Design review of a nanobody against RelE

The target is the mRNA interferase RelE from Actinomycetes, possibly a single domain of it: MTYRVEFTRAAAKQVRKLPRQIRDRILTAVAGLAAEPRPQGAKKLVGEDTAWRIRIGNYRVIYDVLDEELIVTVVRAGHRREVYRR

The starting nanobody, numbered sequentially along its chain, is: QVQLVETGGGLVQPGGSLRLSCTASGFDITFYLMNWVRQAPGKGLEWLSGIYSLISDTSYADSVKGRFTISRDNAKNTLYLQMNSLQPDDTAVYFCARNPFNSYIFGSLDFEYWGQGTQVTVSS

Here is the predicted structure of the unmutated complex.
């Protein structure tokens, strides 16, 4: 079972601005979500219906998982101090 | 089985335009850096442009900036190259090519898969 993976416009912009090394690690991890949207270490965000988070160093990727549609949408990517804003 | 098939080449007059297509099968272009490369007669390979679809990141060789535009349609698994203001020295076989997974460096010629190529000839 394979999920379609996409970025919101805002999340794509956030990732493009990151240093190359961390950007590439995030993109590799996000590509892996197509096969496994809830990898080891992923956490569901408290109070959220579909939102999950993975960690890459000091960075976080927040994404929605829609199991019926088989879609993963990355909605934020950034440093842990900044990424949890509403 | 990975396959890349280019179409849209042909004969065009100087100043003309062509649009090349590359249809991919056996993988999802969304997750790979995809490229256009050309080889003029008797010459080496020249990287022209690349796109990483997942975040819409693009880059161009200086020789084609402003004249060529790379794009894609991920739903059709197809890569495009719009070529405008063509000149005789743009005459070449044009290939699409795929980087290895996790290789997101524009301008590298280190590709895992290549298409068969499509001939573009610019002549008056």
């Amino acid at each position: 079972m394979t999920y379609r993976v996409e970025f919101t416009r805002a999340a794509a912009k956030q990732v493009r601005k990151l240093p190359r090394q961390i950007r590439d690690r995030i993109l590799t991890a996000v590509a892996g979500l197509a096969a496994e949207p809830r990898p080891q270490g992923a956490k569901k965000l408290v109070g959220e219906d579909t939102a999950w988070r993975i960690r890459i160093g000091n960075y976080r990727v927040i994404y929605d998982v829609l199991d019926e549609e088989l879609i993963v949408t990355v909605v934020r990517a950034g440093h842990r101090r900044e990424v949890y804003r509403r | 089985q990975v396959q890349l098939v280019e179409t849209g080449g042909g004969l065009v007059q100087p100043g003309g335009s062509l649009r090349l297509s590359c249809t991919a099968s056996g993988f999802d272009i969304t997750f790979y850096l995809m490229n256009w490369v050309r080889q003029a007669p008797g010459k080496g390979l020249e990287w022209l442009s690349g796109i990483y679809s997942l975040i819409s990141d693009t880059s161009y060789a200086d020789s084609v900036k402003g004249r060529f535009t790379i794009s894609r349609d991920n739903a059709k698994n197809t890569l495009y190259l719009q070529m405008n203001s063509l000149q005789p020295d743009d005459t070449a076989v044009y290939f699409c090519a795929r980087n290895p997974f996790n290789s997101y460096i524009f301008g590298s010629l280190d590709f895992e898969y290549w298409g068969q190529g499509t001939q573009v000839t610019v002549s008056s």

All structures and binding outcomes here are computed predictions, and none has been measured.

The first variant puts arginine in place of Tyr52 and asparagine in place of Asp57 in the binder's CDR2 loop, with methionine in place of Phe101 in CDR3. On the target, Tyr52 rests against Leu27 and Phe101 against Ala31, while Asp57 touches Arg16 and forms a salt bridge with Arg23. Predicted affinity falls sharply relative to the starting design, which remains the running best. No reliable bound structure emerges. Removing a negative charge and adding a positive one near the target's arginines is a plausible cause.

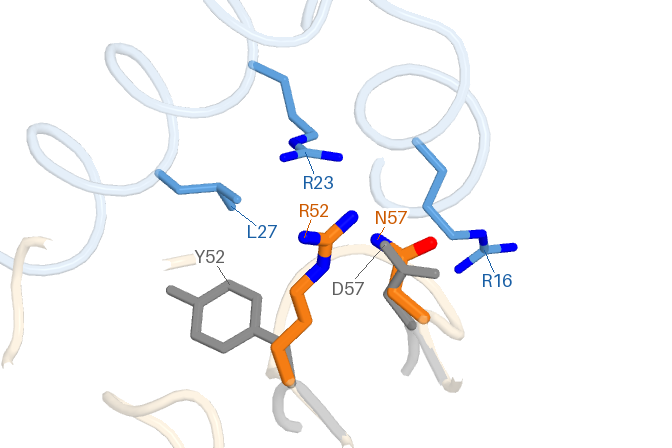
Arginine in place of Tyr52 and asparagine in place of Asp57, overlaid on the earlier pose, with old side chains gray, new ones orange and target Arg16, Arg23 and Leu27 blue. Only one of the repeated predictions is pictured each time, with dashes for its possible hydrogen bonds; the text goes by what most predictions agree on, which may be fewer bonds.

Next come methionine in place of Phe31 in CDR1 and isoleucine in place of Leu54 in CDR2. Both original residues touch target Val5, with Phe31 also reaching target Ala31 and Leu54 target Phe7. The pair is expected to weaken the complex greatly. The binder cannot be placed with confidence, but since both substitutions stay hydrophobic, shape probably matters on this patch.

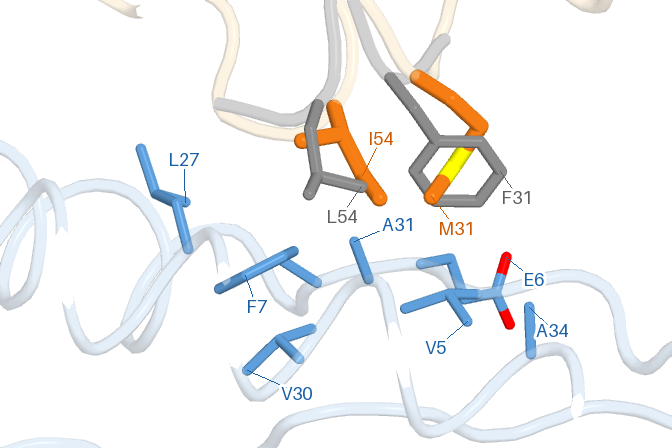
Isoleucine in place of Leu54 and methionine in place of Phe31, with target Val5, Glu6, Phe7, Leu27, Val30, Ala31 and Ala34.

Another variant has tryptophan in place of Leu54, leucine in place of Phe101 and tyrosine in place of Ile105. Leu54 lies against target Val5 and Phe7; in CDR3, Phe101 meets target Ala31 and Ile105 only grazes target Arg20. Upon these substitutions, the complex is predicted to form far less readily. The new contacts are uncertain, though tryptophan may be too bulky for the space leucine fills.

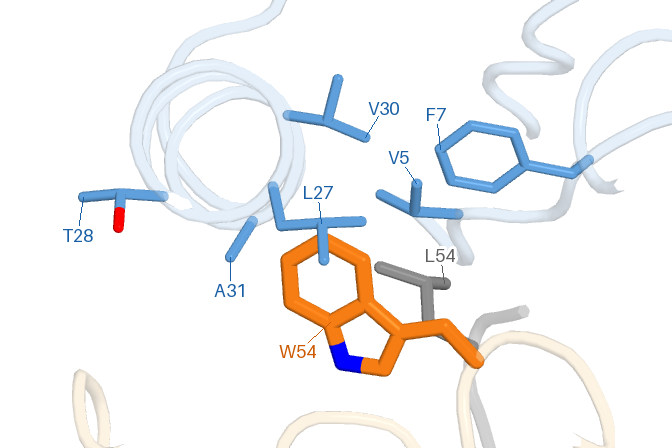
Tryptophan in place of Leu54, overlaid on the earlier pose, with target Val5, Phe7, Leu27, Thr28, Val30 and Ala31.

Glutamate in place of Tyr52, tyrosine in place of Phe101 and methionine in place of Asn102 alter the residues facing Leu27, Ala31 and Thr28, respectively, on a target helix. Asn102 also hydrogen-bonds to that threonine. Introduce these together and what you get is a steep decline in predicted binding. There is no dependable structure to inspect, but a charge beside the target's nonpolar Leu27 could be costly.

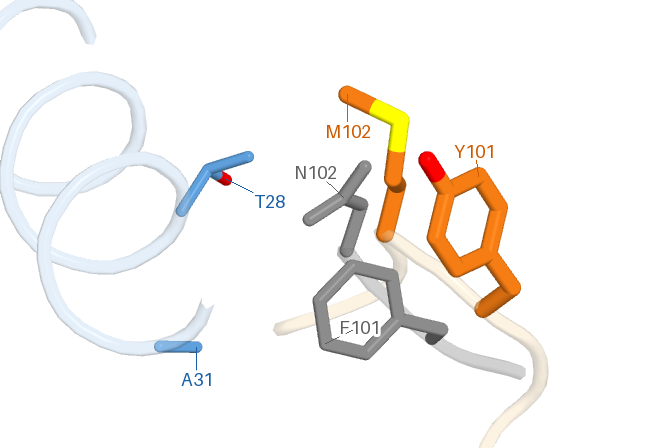
Tyrosine in place of Phe101 and methionine in place of Asn102, overlaid on the earlier pose, with target Thr28 and Ala31.

Methionine in place of Phe31 is now paired with aspartate in place of Tyr104 in CDR3. Phe31 covers target Val5 and Ala31, and Tyr104 lies across target Asp24 and Leu27. This variant's predicted affinity sinks far below the running best. Its position on the target is unresolved. Aspartate would offer Leu27 little nonpolar surface and might repel Asp24, although the methionine may share the blame.

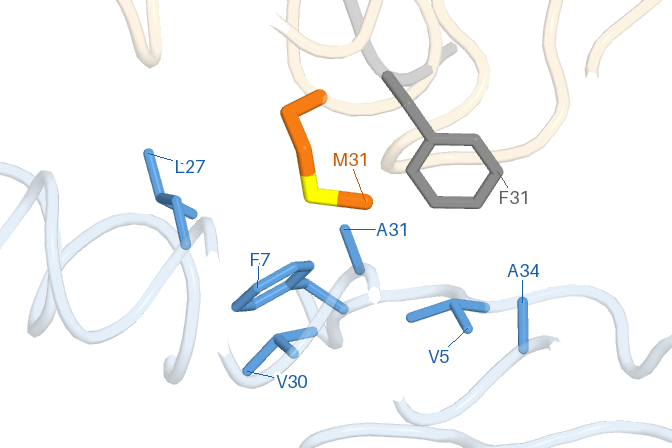
Methionine in place of Phe31, with target Val5, Phe7, Leu27, Val30, Ala31 and Ala34.

The next variant has serine in place of Phe31, beside target Val5 and Ala31, and tyrosine in place of Ile55. That CDR2 isoleucine nestles among target Phe7, Ala12, Val15, Arg16 and Leu27, with a backbone hydrogen bond to Arg16. Computed affinity decreases greatly relative to the running best. No clear binding arrangement is found. Tyrosine may overfill this enclosed site, while serine would give up hydrophobic coverage.

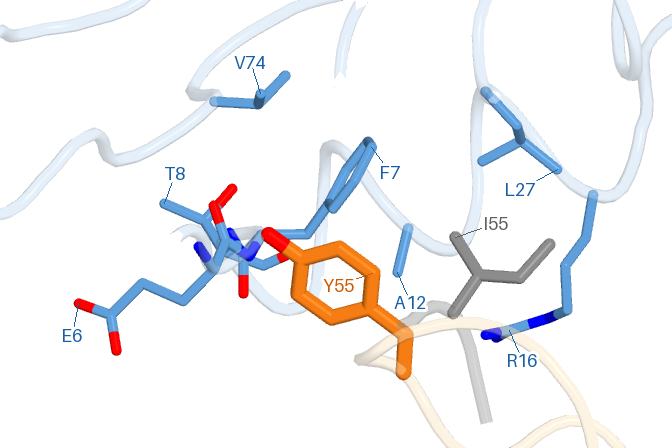
Tyrosine in place of Ile55, overlaid on the earlier pose, with target Glu6, Phe7, Thr8, Ala12, Arg16, Leu27 and Val74.

Asparagine in place of Tyr52 and valine in place of Tyr104 change two rings that meet target Leu27, the latter also touching target Asp24. These substitutions are expected to weaken the complex. The resulting contacts cannot be assigned reliably, but the smaller side chains may leave Leu27 poorly covered.

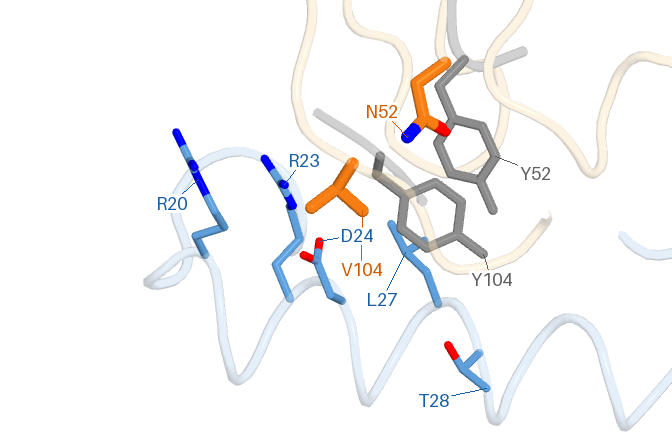
Valine in place of Tyr104 and asparagine in place of Tyr52, overlaid on the earlier pose, with target Arg20, Arg23, Asp24, Leu27 and Thr28.

Within CDR3, serine in place of Asn102 accompanies tryptophan in place of Tyr104. Asn102 hydrogen-bonds to target Thr28, and Tyr104 leans on target Asp24 and Leu27. Upon this change, the modelled complex forms much less readily, so the starting design is still the running best. Without a trustworthy structure, the effects of the shorter serine and the larger ring remain unexplained.

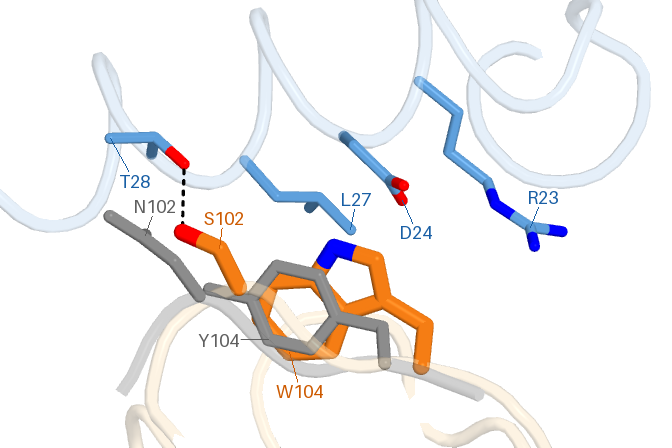
Tryptophan in place of Tyr104 and serine in place of Asn102, with target Arg23, Asp24, Leu27 and Thr28.

Tryptophan in place of Tyr104 is next combined with isoleucine in place of Tyr52 and proline in place of Phe101. Both tyrosines touch target Leu27, Tyr104 also meets target Asp24, and Phe101 sits on target Ala31. Introduce all three and what you get is a large improvement in predicted binding, and they are carried forward as the new running best.

Ile52 keeps the contact with Leu27, whereas Pro101 has no lasting contact with the target. Trp104 still covers Asp24 and Leu27, makes a backbone hydrogen bond to target Arg23, and takes over from Asn102 as hydrogen-bond partner of target Thr28. Elsewhere, binder Phe31, Leu54 and Ile55 newly reach target Ala34, Leu27 and Arg23, respectively. This suggests that the loops settle more closely together onto the helix. No single substitution can be credited, and the preceding variant shows that tryptophan does not guarantee a gain.

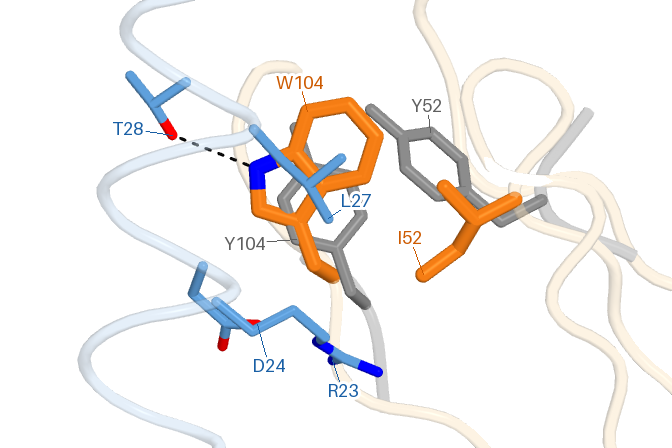
Tryptophan in place of Tyr104 and isoleucine in place of Tyr52, with target Arg23, Asp24, Leu27 and Thr28.

On this background come tryptophan in place of Thr30, a CDR1 residue that just brushes target Val5, and glutamine in place of Ile55, which sits among target Phe7, Ala12, Val15, Arg16, Arg23 and Leu27. The variant's affinity is predicted to sink far below the running best. Its placement becomes unreliable. A polar amide probably suits the largely hydrophobic site poorly, though the added bulk at position 30 could also interfere.

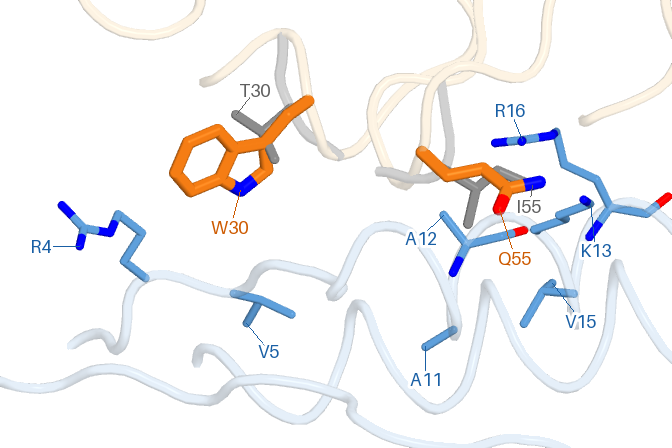
Glutamine in place of Ile55 and tryptophan in place of Thr30, overlaid on the earlier pose, with target Arg4, Val5, Ala11, Ala12, Lys13, Val15 and Arg16.

In CDR2, phenylalanine in place of Ile52 is tried with aspartate in place of Ser56. Ile52 presses against target Leu27, while Ser56 hardly reaches target Arg16. Predicted affinity drops steeply relative to the running best. Phe52 still meets Leu27, and Asp56 gains a salt bridge with Arg16. However, Phe31 loses target Ala34, Leu54 loses Leu27, and Trp104 loses its backbone hydrogen bond to target Arg23. These contacts are also absent with the original Tyr52, so a ring here may hinder close seating.

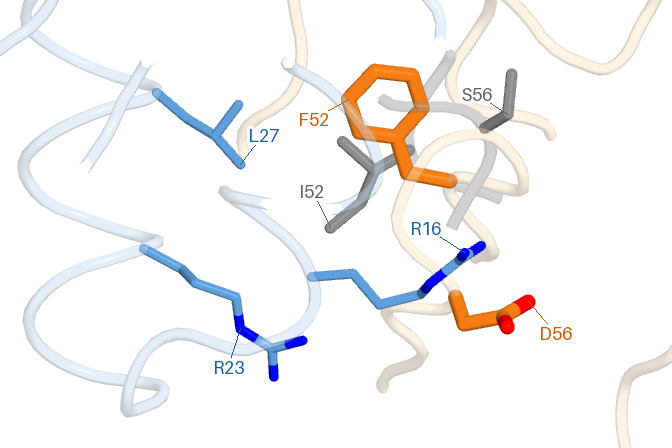
Phenylalanine in place of Ile52 and aspartate in place of Ser56, with target Arg16, Arg23 and Leu27.

Serine in place of Thr30 then joins isoleucine in place of Leu54. Thr30 skims target Val5, and Leu54 spans target Val5, Phe7 and Leu27. The change is expected to weaken the complex severely. Ser30 makes no persistent contact, Ile54 keeps Val5 and Phe7 but misses Leu27, and neighboring Ile55 loses target Arg23. Leucine, which branches farther from the backbone, may better bridge the target's strand and helix, although the serine's part is not isolated.

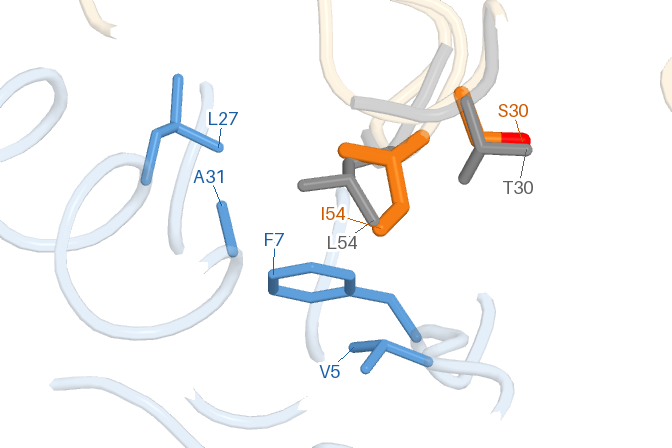
Isoleucine in place of Leu54 and serine in place of Thr30, with target Val5, Phe7, Leu27 and Ala31.

Another variant carries proline in place of Phe31, aspartate in place of Ser56 and tyrosine in place of Asp57. On the target, Phe31 covers Val5, Ala31 and Ala34, Ser56 grazes Arg16, and Asp57 touches Arg16 while pairing with the charge of Arg23. Upon these substitutions, the complex is computed to form far less readily.

Pro31 holds no steady contact, and Asp56 scarcely meets Arg16. Tyr57 lies against both arginines and hydrogen-bonds to Arg23, but cannot form the salt bridge. Leu54 also loses target Leu27, and Trp104 its hydrogen bonds to target Arg23 and Thr28. Giving up both hydrophobic cover and a charge pair plausibly loosens the whole interface.

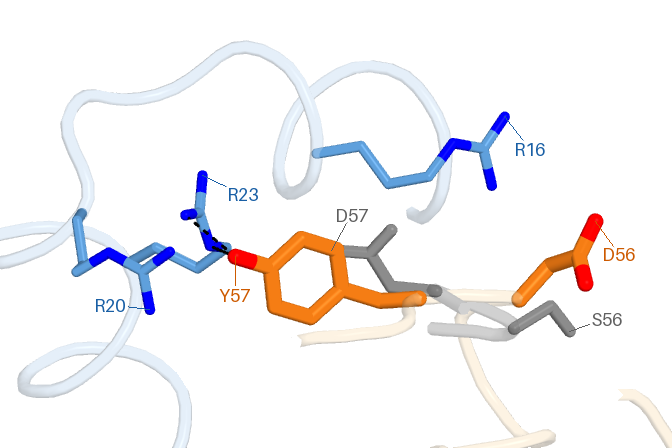
Tyrosine in place of Asp57 and aspartate in place of Ser56, with target Arg16, Arg20 and Arg23.

Methionine in place of Ile52 is paired with tyrosine in place of Trp104. Both outgoing residues touch target Leu27, and Trp104 also meets target Asp24 and hydrogen-bonds to target Arg23 and Thr28. This variant's modelled affinity falls far below the running best. Met52 only brushes Leu27, while Tyr104 preserves the tryptophan's contacts except the bond to Thr28. Thinner packing from flexible methionine and the missing hydrogen bond could each contribute.

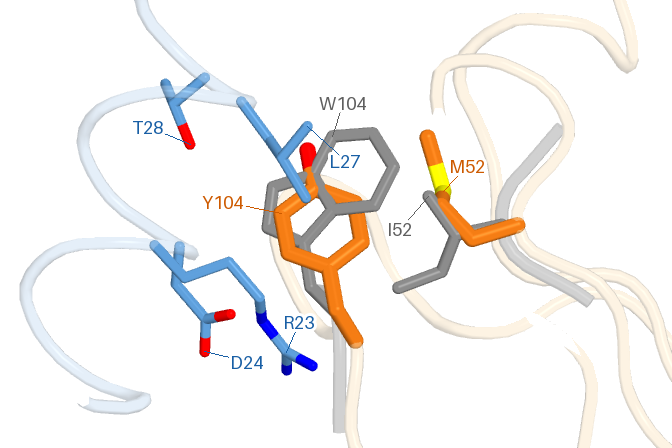
Tyrosine in place of Trp104 and methionine in place of Ile52, with target Arg23, Asp24, Leu27 and Thr28.

Next are glycine in place of Leu54, which bridges target Val5, Phe7 and Leu27, and histidine in place of Asn102, which rests on target Thr28. Make both substitutions and the result is a large decline in predicted binding. His102 still touches Thr28, but Gly54 retains only a glancing contact with Phe7. Phe31 loses target Ala34, and Trp104 its hydrogen bond to Thr28. Removing the leucine side chain probably leaves a hydrophobic gap and a more mobile loop.

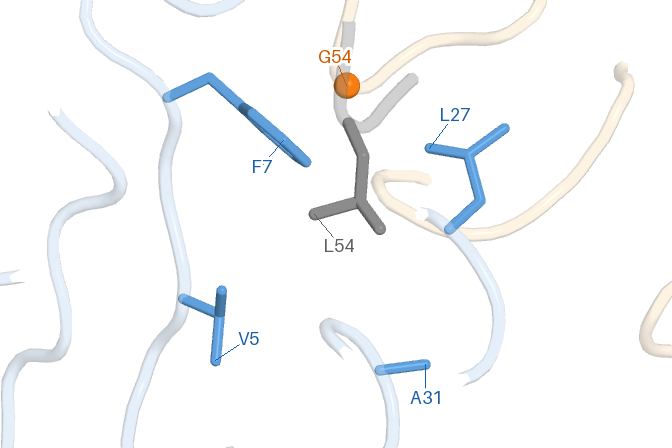
Glycine in place of Leu54, with target Val5, Phe7, Leu27 and Ala31.

Tryptophan in place of Ser56 comes with leucine in place of Asn102 and tyrosine in place of Trp104. On the target, Ser56 skims Arg16, Asn102 touches Thr28, and Trp104 covers Asp24 and Leu27 while hydrogen-bonding to Arg23 and Thr28. Predicted affinity decreases relative to the running best. Trp56 reaches new surface at target Thr8, Arg9 and Ala12, and Leu102 stays against Thr28, but Tyr104 again lacks the hydrogen bond to that threonine. The CDR3 changes may cost more than the added surface returns.

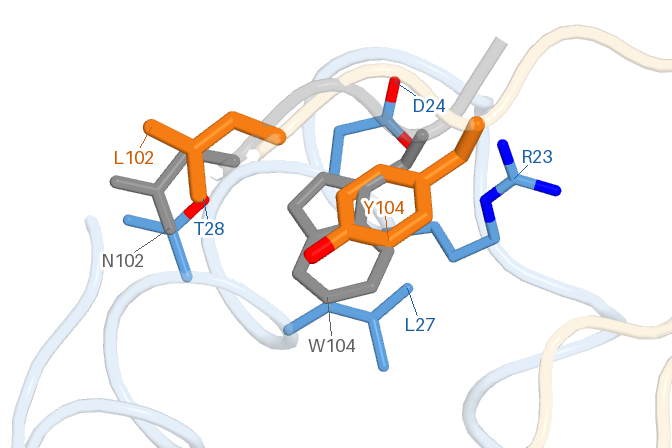
Tyrosine in place of Trp104 and leucine in place of Asn102, with target Arg23, Asp24, Leu27 and Thr28.

Leucine in place of Phe31 is combined with tyrosine in place of Ser56. Phe31 lies over target Val5, Ala31 and Ala34, while Ser56 just reaches target Arg16. The pair is expected to strengthen the complex, and both substitutions enter the running best. Leu31 keeps Val5 and Ala31, though not Ala34. Tyr56 lies against target Arg9 and Ala12 and hydrogen-bonds to the backbone of target Phe7. Trp104 gains packing against target Thr28, while Ile55 loses target Arg23. The tyrosine plausibly helps by extending the interface, but its effect cannot be separated from the leucine's.

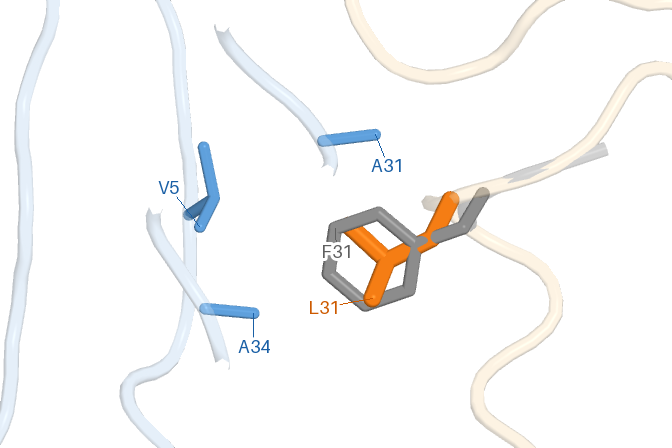
Leucine in place of Phe31, with target Val5, Ala31 and Ala34.

This design is the best overall and is predicted to bind far better than the start. It carries the substituted residues Leu31, Ile52, Tyr56, Pro101 and Trp104, and its sequence is: QVQLVETGGGLVQPGGSLRLSCTASGFDITLYLMNWVRQAPGKGLEWLSGIISLIYDTSYADSVKGRFTISRDNAKNTLYLQMNSLQPDDTAVYFCARNPPNSWIFGSLDFEYWGQGTQVTVSS

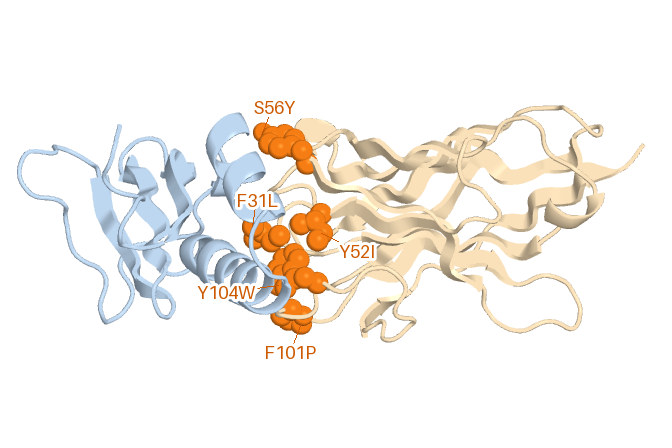
The whole final complex, with the target pale blue, the binder pale orange and side chains that differ from the start shown as orange spheres.

The predictions favor a binder that fits aliphatic side chains closely against the hydrophobic surface around target Val5, Phe7, Leu27 and Ala31. Binder Leu54 and Ile55 form the center, flanked by Ile52 and by leucine or phenylalanine at 31. Around them, the favored residues are Trp104, which covers the helix and hydrogen-bonds to target Thr28, Asp57, which pairs with target Arg23, and Tyr56, which reaches the backbone of target Phe7. Asn102 stays against Thr28, while position 101 need not touch the target.

Every variant changes several residues, so these preferences are inferences from combinations. With that limit, the predictions argue against reshaping binder Leu54 or Ile55, putting rings, charges or methionine at 52, using serine, proline or methionine at 31, placing aspartate at 56, or giving up Asp57 or Trp104. They favor added contacts at the edge only where the central packing and the hydrogen bonds of Trp104 are preserved.